The binder, an antibody Fv, covered a mixed surface on an endonuclease from the Bacteroidota/Chlorobiota group: a charged turn between two strands, neighbouring polar loops, and a helix with exposed aromatic side chains. All structures and binding effects described here were computed, and none was measured.

Target sequence: MFQVYALYSPRFDEIYIGYSTNAKKRLASHNNERNKSYTKRYRPWKIVFTEEFDTRSEAMRRERELKTAKGREYVWSKVKEMFG

Starting design: VH: DVQLQESGPSLVKPSQTLSLTCSVTGDSIKNYGWSWIRKFPGNRLEYMGYVSRVGFTIYNPSLKSRISITRDTSKNQYYLDLNSVTTEDTATYYCANLALDYWGQGTLVTVSA VL: DIVLTQSPATLSVTPGNSVSLSCRASQSIGDFLHWYQQKSHESPRLLIKFASELESGIPSRFSGSGSGTDFTLSINSVETEDFGMYFCQQALSLLATFGGGTKLEIK

Structure prediction before any mutation:
């Protein structure tokens, strides 16, 4: 089971898109003070949505779609729905 | 190189709408979220709300339906409207980016009959 | 709501001495606490991010510590330009909130 997830940073008005087998665990890792990735600077992150897939290939394809200009517009529409 | 500058009236009468402009230079306002903050006499800071890069707004519940934050990306400006003001709205008003690491110089608005 | 309580309200110090300013959160906020300085007739200036990360361009005599509910801003060897107001700000919630401030003044 693979999850594509979208995150929002309320403090920086930023989004992040990724995939994993456990989106909640990945969120905790992104928010951890020991985070080494660029997402550290935008902490704290909140999950906007997750989408589940049976295969890694399907999840990777969906992640790439969400990272396109139209995909990011969709993510932002979900942020607006959740927080606006 | 981002710079913010507040402009607007320094005196507003009770029950009127307080309207302020923040002019931004050095970057496009489309790229970030933008905030309004005020400091009351006695040095209490209150975060009023922000507008996102995609135009939605988040407001402090204490200000509820009195506050409106809008923007004009063609002028690189964003705005504060605060309706039905009272003397308790007397404060120095700051515009700032959402991260609160770039601030305007502040403008004192006095609400007085 | 997360309430931040700063103490003392006023701190008098002779230049050259060191001071510590306290900020206490009403609930745990992890390391999501920032510190600001505001001098008379100026806007706030960010000093410390995430409880302990010094902002670029801020003198190294400033440092921050703490996690959870108890946070400290320390100034080693206070200089005359350091006098003014100091605010803590929680960065965990959707909307920021600020402490009531500590006034640092010359003794």
């Amino acid at each position: 089971m693979f999850q594509v997830y979208a995150l929002y940073s309320p403090r920086f008005d930023e989004i992040y898109i990724g995939y994993s087998t456990n989106a909640k665990k990945r969120l905790a890792s992104h928010n951890n003070e020991r985070n080494k990735s660029y997402t550290k600077r935008y902490r704290p992150w909140k999950i906007v949505f997750t989408e589940e897939f049976d295969t890694r290939s399907e999840a990777m394809r969906r992640e790439r779609e969400l990272k396109t200009a139209k995909g990011r517009e969709y993510v932002w529409s979900k942020v607006k729905e959740m927080f606006g | 190189d981002v710079q913010l500058q507040e402009s607007g009236p320094s005196l507003v009468k009770p029950s009127q709408t307080l309207s302020l402009t923040c002019s931004v230079t050095g970057d496009s306002i489309k790229n970030y979220g933008w905030s309004w903050i005020r400091k009351f006499p006695g040095n209490r800071l209150e975060y009023m709300g922000y507008v996102s890069r995609v135009g939605f707004t988040i407001y402090n519940p204490s200000l509820k339906s009195r506050i409106s934050i809008t923007r004009d990306t063609s002028k690189n400006q964003y705005y504060l409207d605060l309706n039905s003001v009272t003397t308790e709205d007397t404060a120095t008003y700051y515009c700032a980016n959402l991260a609160l690491d770039y601030w305007g110089q502040g403008t004192l608005v006095t609400v007085s009959a | 709501d997360i309430v931040l309580t700063q103490s003392p309200a006023t701190l008098s110090v002779t230049p050259g001495n060191s001071v510590s300013l306290s900020c206490r959160a009403s609930q745990s906020i992890g390391d999501f606490l920032h510190w600001y300085q505001q001098k008379s007739h100026e806007s706030p200036r960010l000093l410390i991010k995430f409880a302990s990360e010094l902002e670029s361009g801020i003198p190294s005599r400033f440092s921050g510590s703490g996690s959870g509910t108890d946070f400290t801003l320390s100034i080693n060897s206070v200089e005359t330009e350091d006098f003014g107001m100091y605010f803590c700000q929680q960065a965990l919630s959707l909307l920021a909130t600020f402490g009531g401030g500590t006034k640092l003044e010359i003794k």

HC and LC mark the binder's heavy and light chains, and residues without either label belong to the target. Numbering runs sequentially along each chain and follows no antibody scheme.

At the start, HC CDR2 lay against the target helix from Trp76 to Phe83 and reached the acidic Asp13 and Glu14. HC CDR3 covered the turn at Arg11 and Phe12, while the LC loops met Pro10, Arg43 and Pro44.

## Step 1

As a result of LC Phe32Tyr + LC Leu94Val, predicted affinity held about level. In CDR1, LC Tyr32 kept the ring's packing against target Arg43 and Pro44 and added a hydrogen bond to the Asn31 backbone. In CDR3, the shorter LC Val94 retained Pro10 and a backbone bond to Arg11 but lost Phe83. New bonds from HC Ser52 to Asp13 and the HC Leu98 backbone to Arg11 brought no net benefit. The starting design remained the current lead.

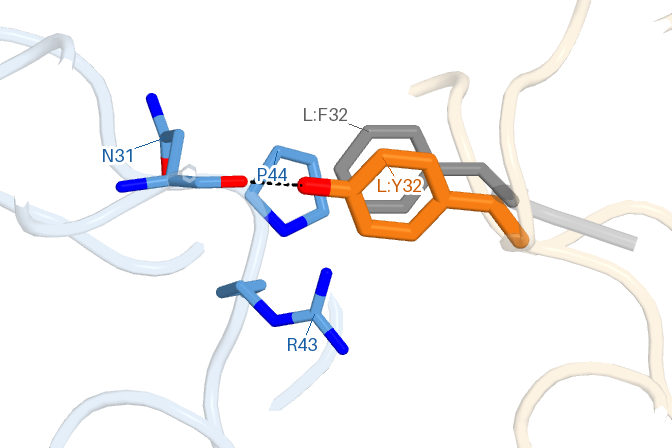
LC Phe32Tyr beside target Asn31, Arg43 and Pro44, with the old side chain gray, the new one orange and target residues blue. The close-ups each come from a single predicted structure, whose polar contacts are dashed; some don't hold up in repeat predictions, and the text doesn't count them.

## Step 2

When HC Val54Phe + HC Phe56Leu was introduced, predicted binding weakened greatly. Both CDR2 residues had rested on target Trp76, with HC Phe56 also covering Val79, Lys80 and Gly84. The variant could not be placed reliably on the target, so its contacts were unknown. Moving the aromatic ring along the loop may have spoiled the fit to the helix.

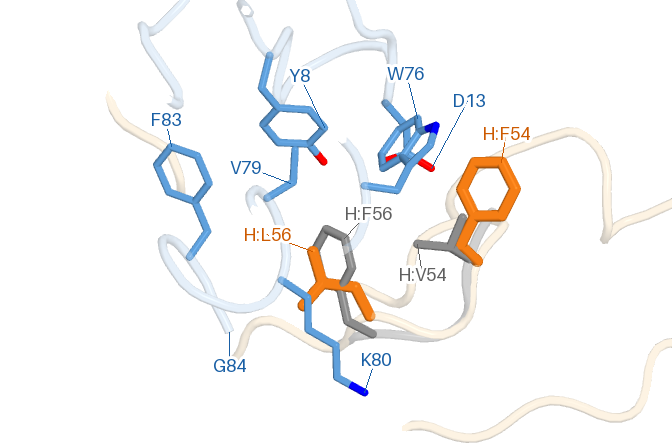
HC Val54Phe + HC Phe56Leu with target residues including Trp76, Val79, Lys80 and Gly84.

## Step 3

With LC Leu94Val + LC Ala96Pro in place, the target was predicted to be held more tightly. LC Ala96 had only grazed target Arg11, whereas proline packed against it and may also have stiffened CDR3. LC Val94 this time kept Pro10 and Phe83 and added Lys46, and HC Ser52 again bonded to Asp13. Valine's presence in the neutral step 1 hinted that proline mattered, although neither was tested alone. Both mutations entered the current lead.

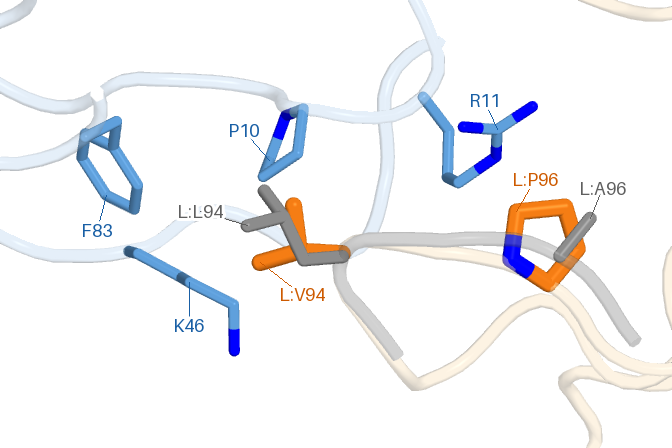
LC Leu94Val + LC Ala96Pro with target Pro10, Arg11, Lys46 and Phe83.

## Step 4

The binder bearing HC Tyr32Gly + LC Phe32Ala was predicted to engage the target far less tightly than the current lead. LC Ala32 lost the ring's hold on target Arg43 and Pro44, and the HC Ser52 bond to Asp13 disappeared. New LC polar contacts with Lys40 and Glu33 did not compensate. HC position 32 hardly met Asp13 before or after, though glycine could have loosened that CDR1 loop.

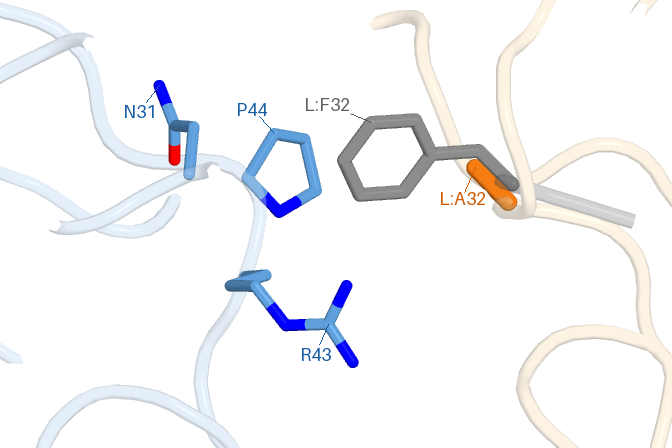
LC Phe32Ala with target Asn31, Arg43 and Pro44.

## Step 5

Modelled binding after LC Ser93Ala + LC Val94His remained comparable, and the current lead stood. LC position 93 only brushed target Arg11 in either form. LC His94 gave up Lys46 but preserved the packing on Pro10 and Phe83 and the bond to Arg11. That bond used the binder's backbone, which may explain why quite different side chains were tolerated.

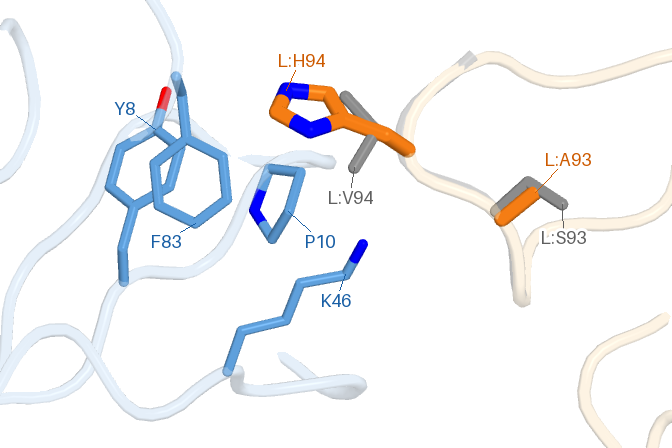
LC Ser93Ala + LC Val94His with target Tyr8, Pro10, Lys46 and Phe83.

## Step 6

As a result of LC Ala91Leu + LC Leu92Ile, computed affinity decreased. Both CDR3 positions had made only marginal contact. LC Leu91 now pressed against target Arg11 and Pro44, and the LC Ile92 backbone bonded to Lys46. These added contacts did not explain the decline.

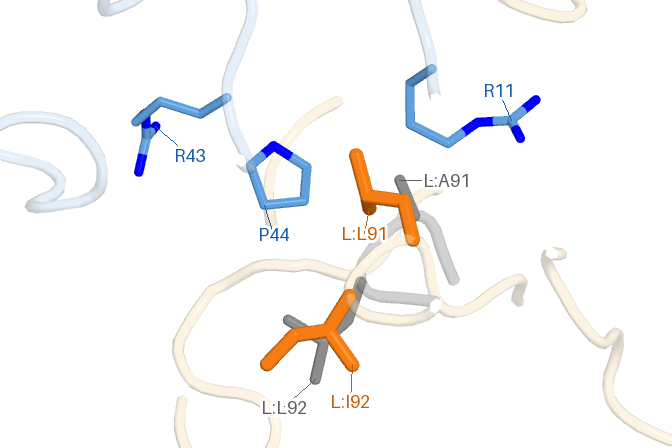
LC Ala91Leu + LC Leu92Ile with target Arg11, Arg43 and Pro44.

## Step 7

When HC Gly33Ser + HC Leu98His was introduced, predicted binding weakened sharply. HC Ser33 in CDR1 bonded to and packed against target Asp13, which glycine had scarcely reached. In CDR3, HC His98 gained a bond to the Pro10 backbone but lost leucine's packing on Asp13. HC Arg53 also left Trp76, and LC Val94 lost its bond to Arg11. The new polar groups may have found partners at the expense of the surrounding fit.

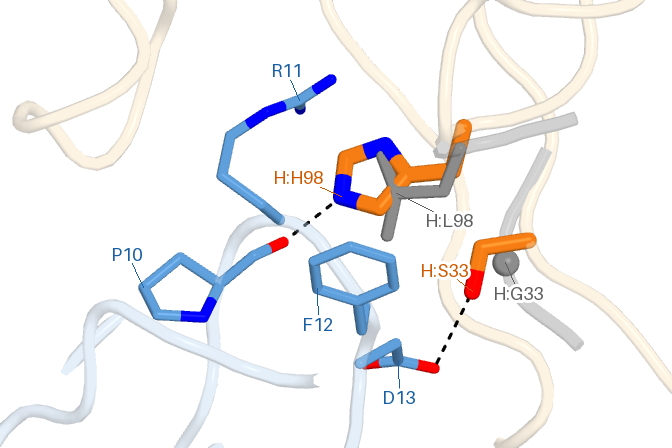
HC Gly33Ser + HC Leu98His with target Pro10, Arg11, Phe12 and Asp13.

## Step 8

With HC Arg53Lys + LC Asp31Tyr in place, the target was held more tightly in the prediction. LC Asp31 had formed a salt bridge with target Arg43 but sat near the like-charged Glu33. Tyrosine packed on Asn32, Glu33 and Arg43 and hydrogen-bonded to Arg43 and the target backbone from Asn31 to Glu33. HC Lys53 kept arginine's salt bridge to Glu14, though not the one to Asp13.

Elsewhere, LC Glu53 paired with Arg43 and HC Ala99 formed a backbone bond with Arg11, while some packing on Phe12 and Lys46 lapsed. Replacing a repelled charge with a neutral, hydrogen-bonding ring plausibly helped, but the two contributions were not separated. Both mutations were carried forward.

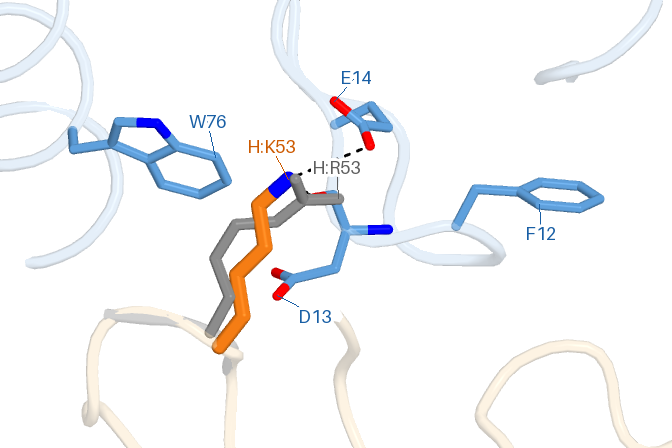
HC Arg53Lys with target Phe12, Asp13, Glu14 and Trp76.

## Step 9

The binder bearing HC Val54Met + HC Ile58Val was predicted to engage the target more tightly than the current lead, and replaced it. HC position 54 still lay on target Trp76 and HC position 58 on Phe83, while HC Phe56 lost a contact with Tyr8. Flexible methionine may have fitted the tryptophan ring better, but the contacts alone did not account for the gain.

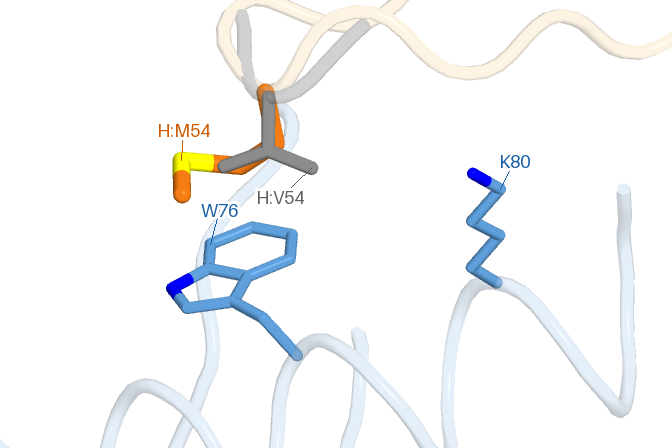
HC Val54Met with target Trp76 and Lys80.

## Step 10

Computed binding after HC Leu98Ile + LC Phe32Tyr remained comparable, so neither mutation was kept. HC Ile98 preserved leucine's contacts with target Arg11 and Asp13 and added Phe12, and LC Tyr32 again bonded to the Asn31 backbone. However, HC Lys53 lost part of its hold on Asp13, and HC Val58 left Phe83. Gains and losses appeared to cancel.

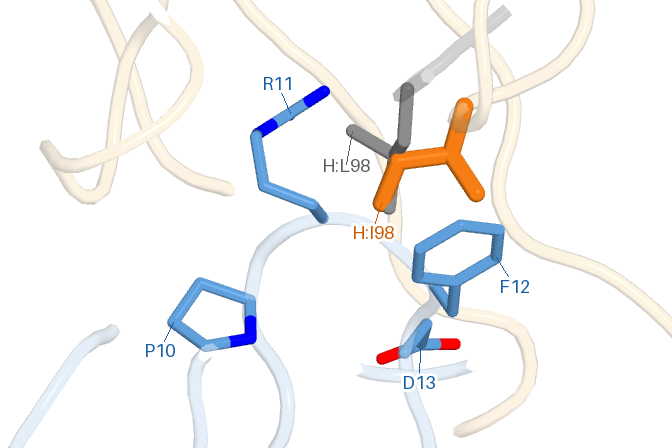
HC Leu98Ile with target Pro10, Arg11, Phe12 and Asp13.

## Step 11

As a result of HC Lys53Ala + HC Phe56Trp, predicted affinity fell steeply. Alanine retained only a backbone bond to target Asp13, giving up the Glu14 salt bridge and the packing on Asp13 and Trp76. HC Trp56 kept the helix contacts and reached Gly84, but HC Tyr50, HC Ser52 and HC Val58 lost their contacts with Tyr8, Asp13 and Phe83, respectively. The missing charge, the larger ring or both may have unseated CDR2.

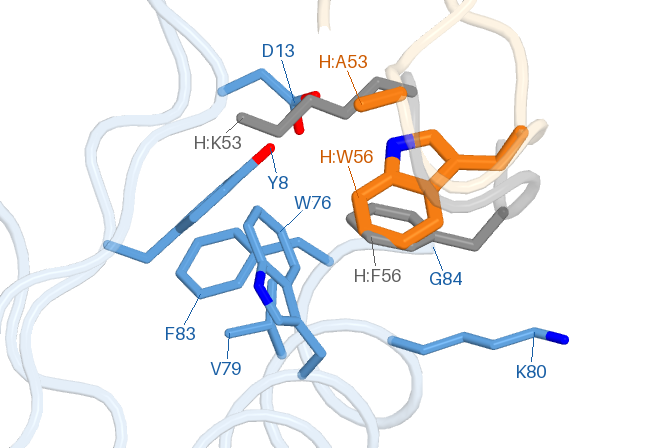
HC Lys53Ala + HC Phe56Trp with target residues including Asp13, Trp76, Val79 and Lys80.

## Step 12

When HC Leu98Tyr + LC Phe32Tyr was introduced, modelled binding became far weaker. HC Tyr98 packed on target Phe12 instead of Arg11 and Asp13. HC Ala99 lost its backbone bond with Arg11, and HC Lys53 loosened from Asp13. LC Tyr32 behaved as in step 10, whose design differed only in having isoleucine at HC position 98. That comparison implicated HC Tyr98, whose ring was probably too bulky for the turn.

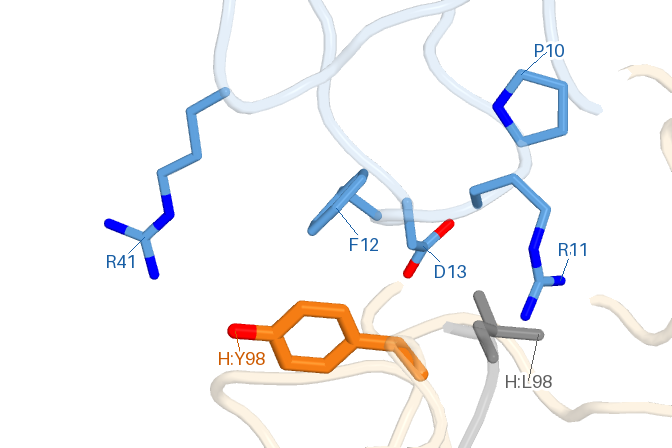
HC Leu98Tyr with target Pro10, Arg11, Phe12, Asp13 and Arg41.

## Step 13

With HC Met54Ala + LC Phe32Tyr in place, the target was expected to be held more weakly. HC Ala54 still touched target Trp76, and LC Tyr32 added its usual bond to Asn31 while staying on Arg43 and Pro44. Since that tyrosine had appeared in neutral pairs, alanine was the likelier cause, its methyl group offering the tryptophan less surface than methionine had.

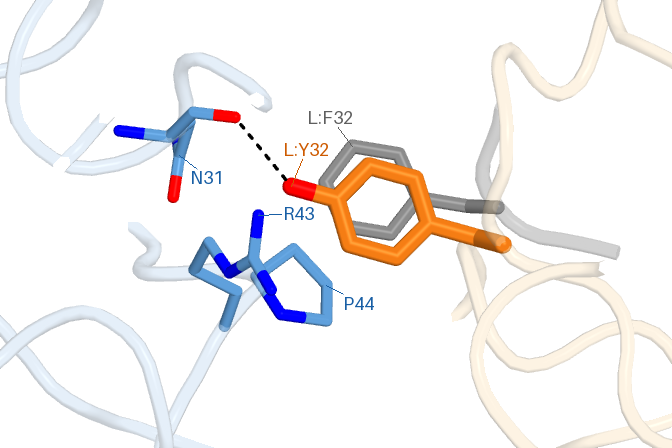
LC Phe32Tyr with target Asn31, Arg43 and Pro44.

## Step 14

The binder bearing LC Phe32Gly + LC Leu92Tyr was predicted to engage the target much less tightly than the current lead. LC Tyr92 simply kept leucine's backbone bond to target Lys46. LC Gly32 no longer reached Arg43 or Pro44, and neighbouring LC Tyr31 lost its bonds to Asn31 and Arg43 and its packing on Asn32. Together with step 4, this suggested that the LC Phe32 ring anchored CDR1 on the target.

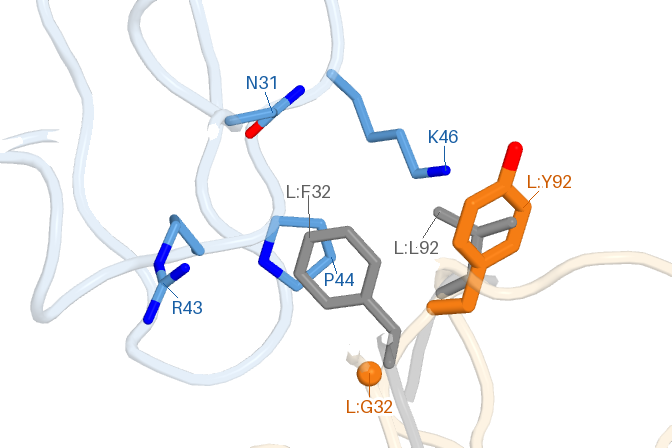
LC Phe32Gly + LC Leu92Tyr with target Asn31, Arg43, Pro44 and Lys46.

## Step 15

Predicted binding after HC Tyr50Phe + LC Ser93Ala stayed about the same, leaving the current lead unchanged. Lacking the hydroxyl, HC Phe50 in CDR2 lost the hydrogen bond to target Tyr8 and merely skimmed it, so that bond seemed dispensable. LC Ala93 bonded to Arg11 through its backbone, just as serine had.

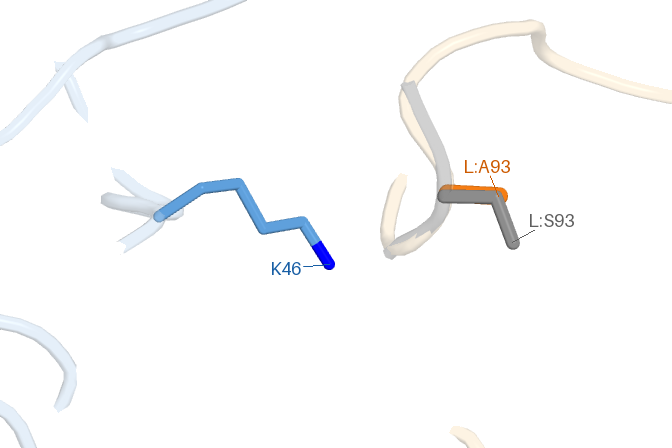
LC Ser93Ala with target Lys46.

## Step 16

As a result of HC Tyr50Leu + HC Phe56Tyr, computed affinity dropped greatly. HC Leu50 lost the bond to target Tyr8 and only grazed Arg11. HC Tyr56 kept Lys80 but traded Trp76 and Val79 for Phe83, and backbone bonds from LC Leu92 and LC Ser93 disappeared. Step 15 argued against the Tyr8 bond as the cause, leaving the missing ring at HC position 50 or the added hydroxyl at HC position 56 as candidates.

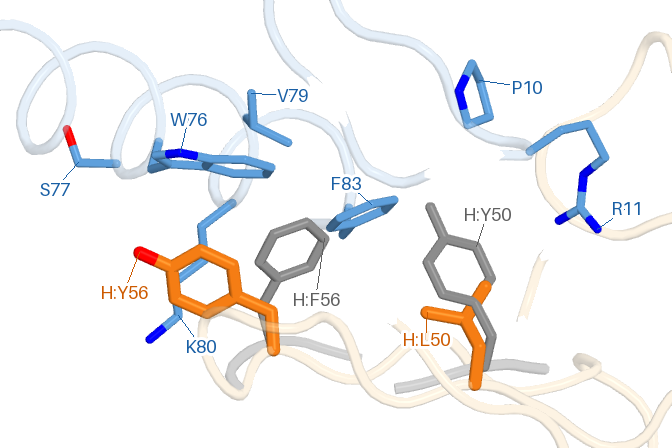
HC Tyr50Leu + HC Phe56Tyr with target residues including Arg11, Trp76, Val79, Lys80 and Phe83.

## The resulting design and what the target favored

The best design came from step 9 and was predicted to bind far better than the start. It carried HC Arg53Lys + HC Val54Met + HC Ile58Val + LC Asp31Tyr + LC Leu94Val + LC Ala96Pro.

Final design: VH: DVQLQESGPSLVKPSQTLSLTCSVTGDSIKNYGWSWIRKFPGNRLEYMGYVSKMGFTVYNPSLKSRISITRDTSKNQYYLDLNSVTTEDTATYYCANLALDYWGQGTLVTVSA VL: DIVLTQSPATLSVTPGNSVSLSCRASQSIGYFLHWYQQKSHESPRLLIKFASELESGIPSRFSGSGSGTDFTLSINSVETEDFGMYFCQQALSVLPTFGGGTKLEIK

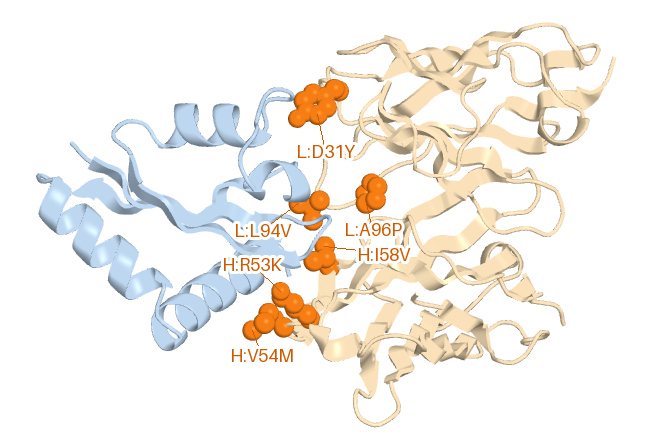
The whole final complex, with the target pale blue, the binder pale orange and side chains that differ from the start as orange spheres.

Against the target helix from Trp76 to Phe83, the predictions favored nonpolar side chains: HC Met54, HC Phe56 and HC Val58. Beside acidic Asp13 and Glu14, they favored a long, positive residue at HC position 53. The turn around Arg11 was best matched by leucine or isoleucine at HC position 98, proline at LC position 96, and backbone hydrogen bonds from both CDR3 loops. The loops bearing Glu33, Arg43 and Pro44 suited tyrosine at LC position 31 and either phenylalanine or tyrosine at LC position 32. LC positions 93 and 94 tolerated the changes tried, and HC Tyr50 could spare its hydroxyl.

The predictions disfavored designs that removed the ring at LC position 32 or HC position 50, replaced HC Phe56, or cut HC position 53 or 54 down to alanine. They also disfavored histidine or tyrosine at HC position 98 and leucine at LC position 91. Because mutations came in pairs, most of these preferences remained inferences. Across the series, an extra hydrogen bond was no guarantee of better predicted binding, especially when packing was lost around it.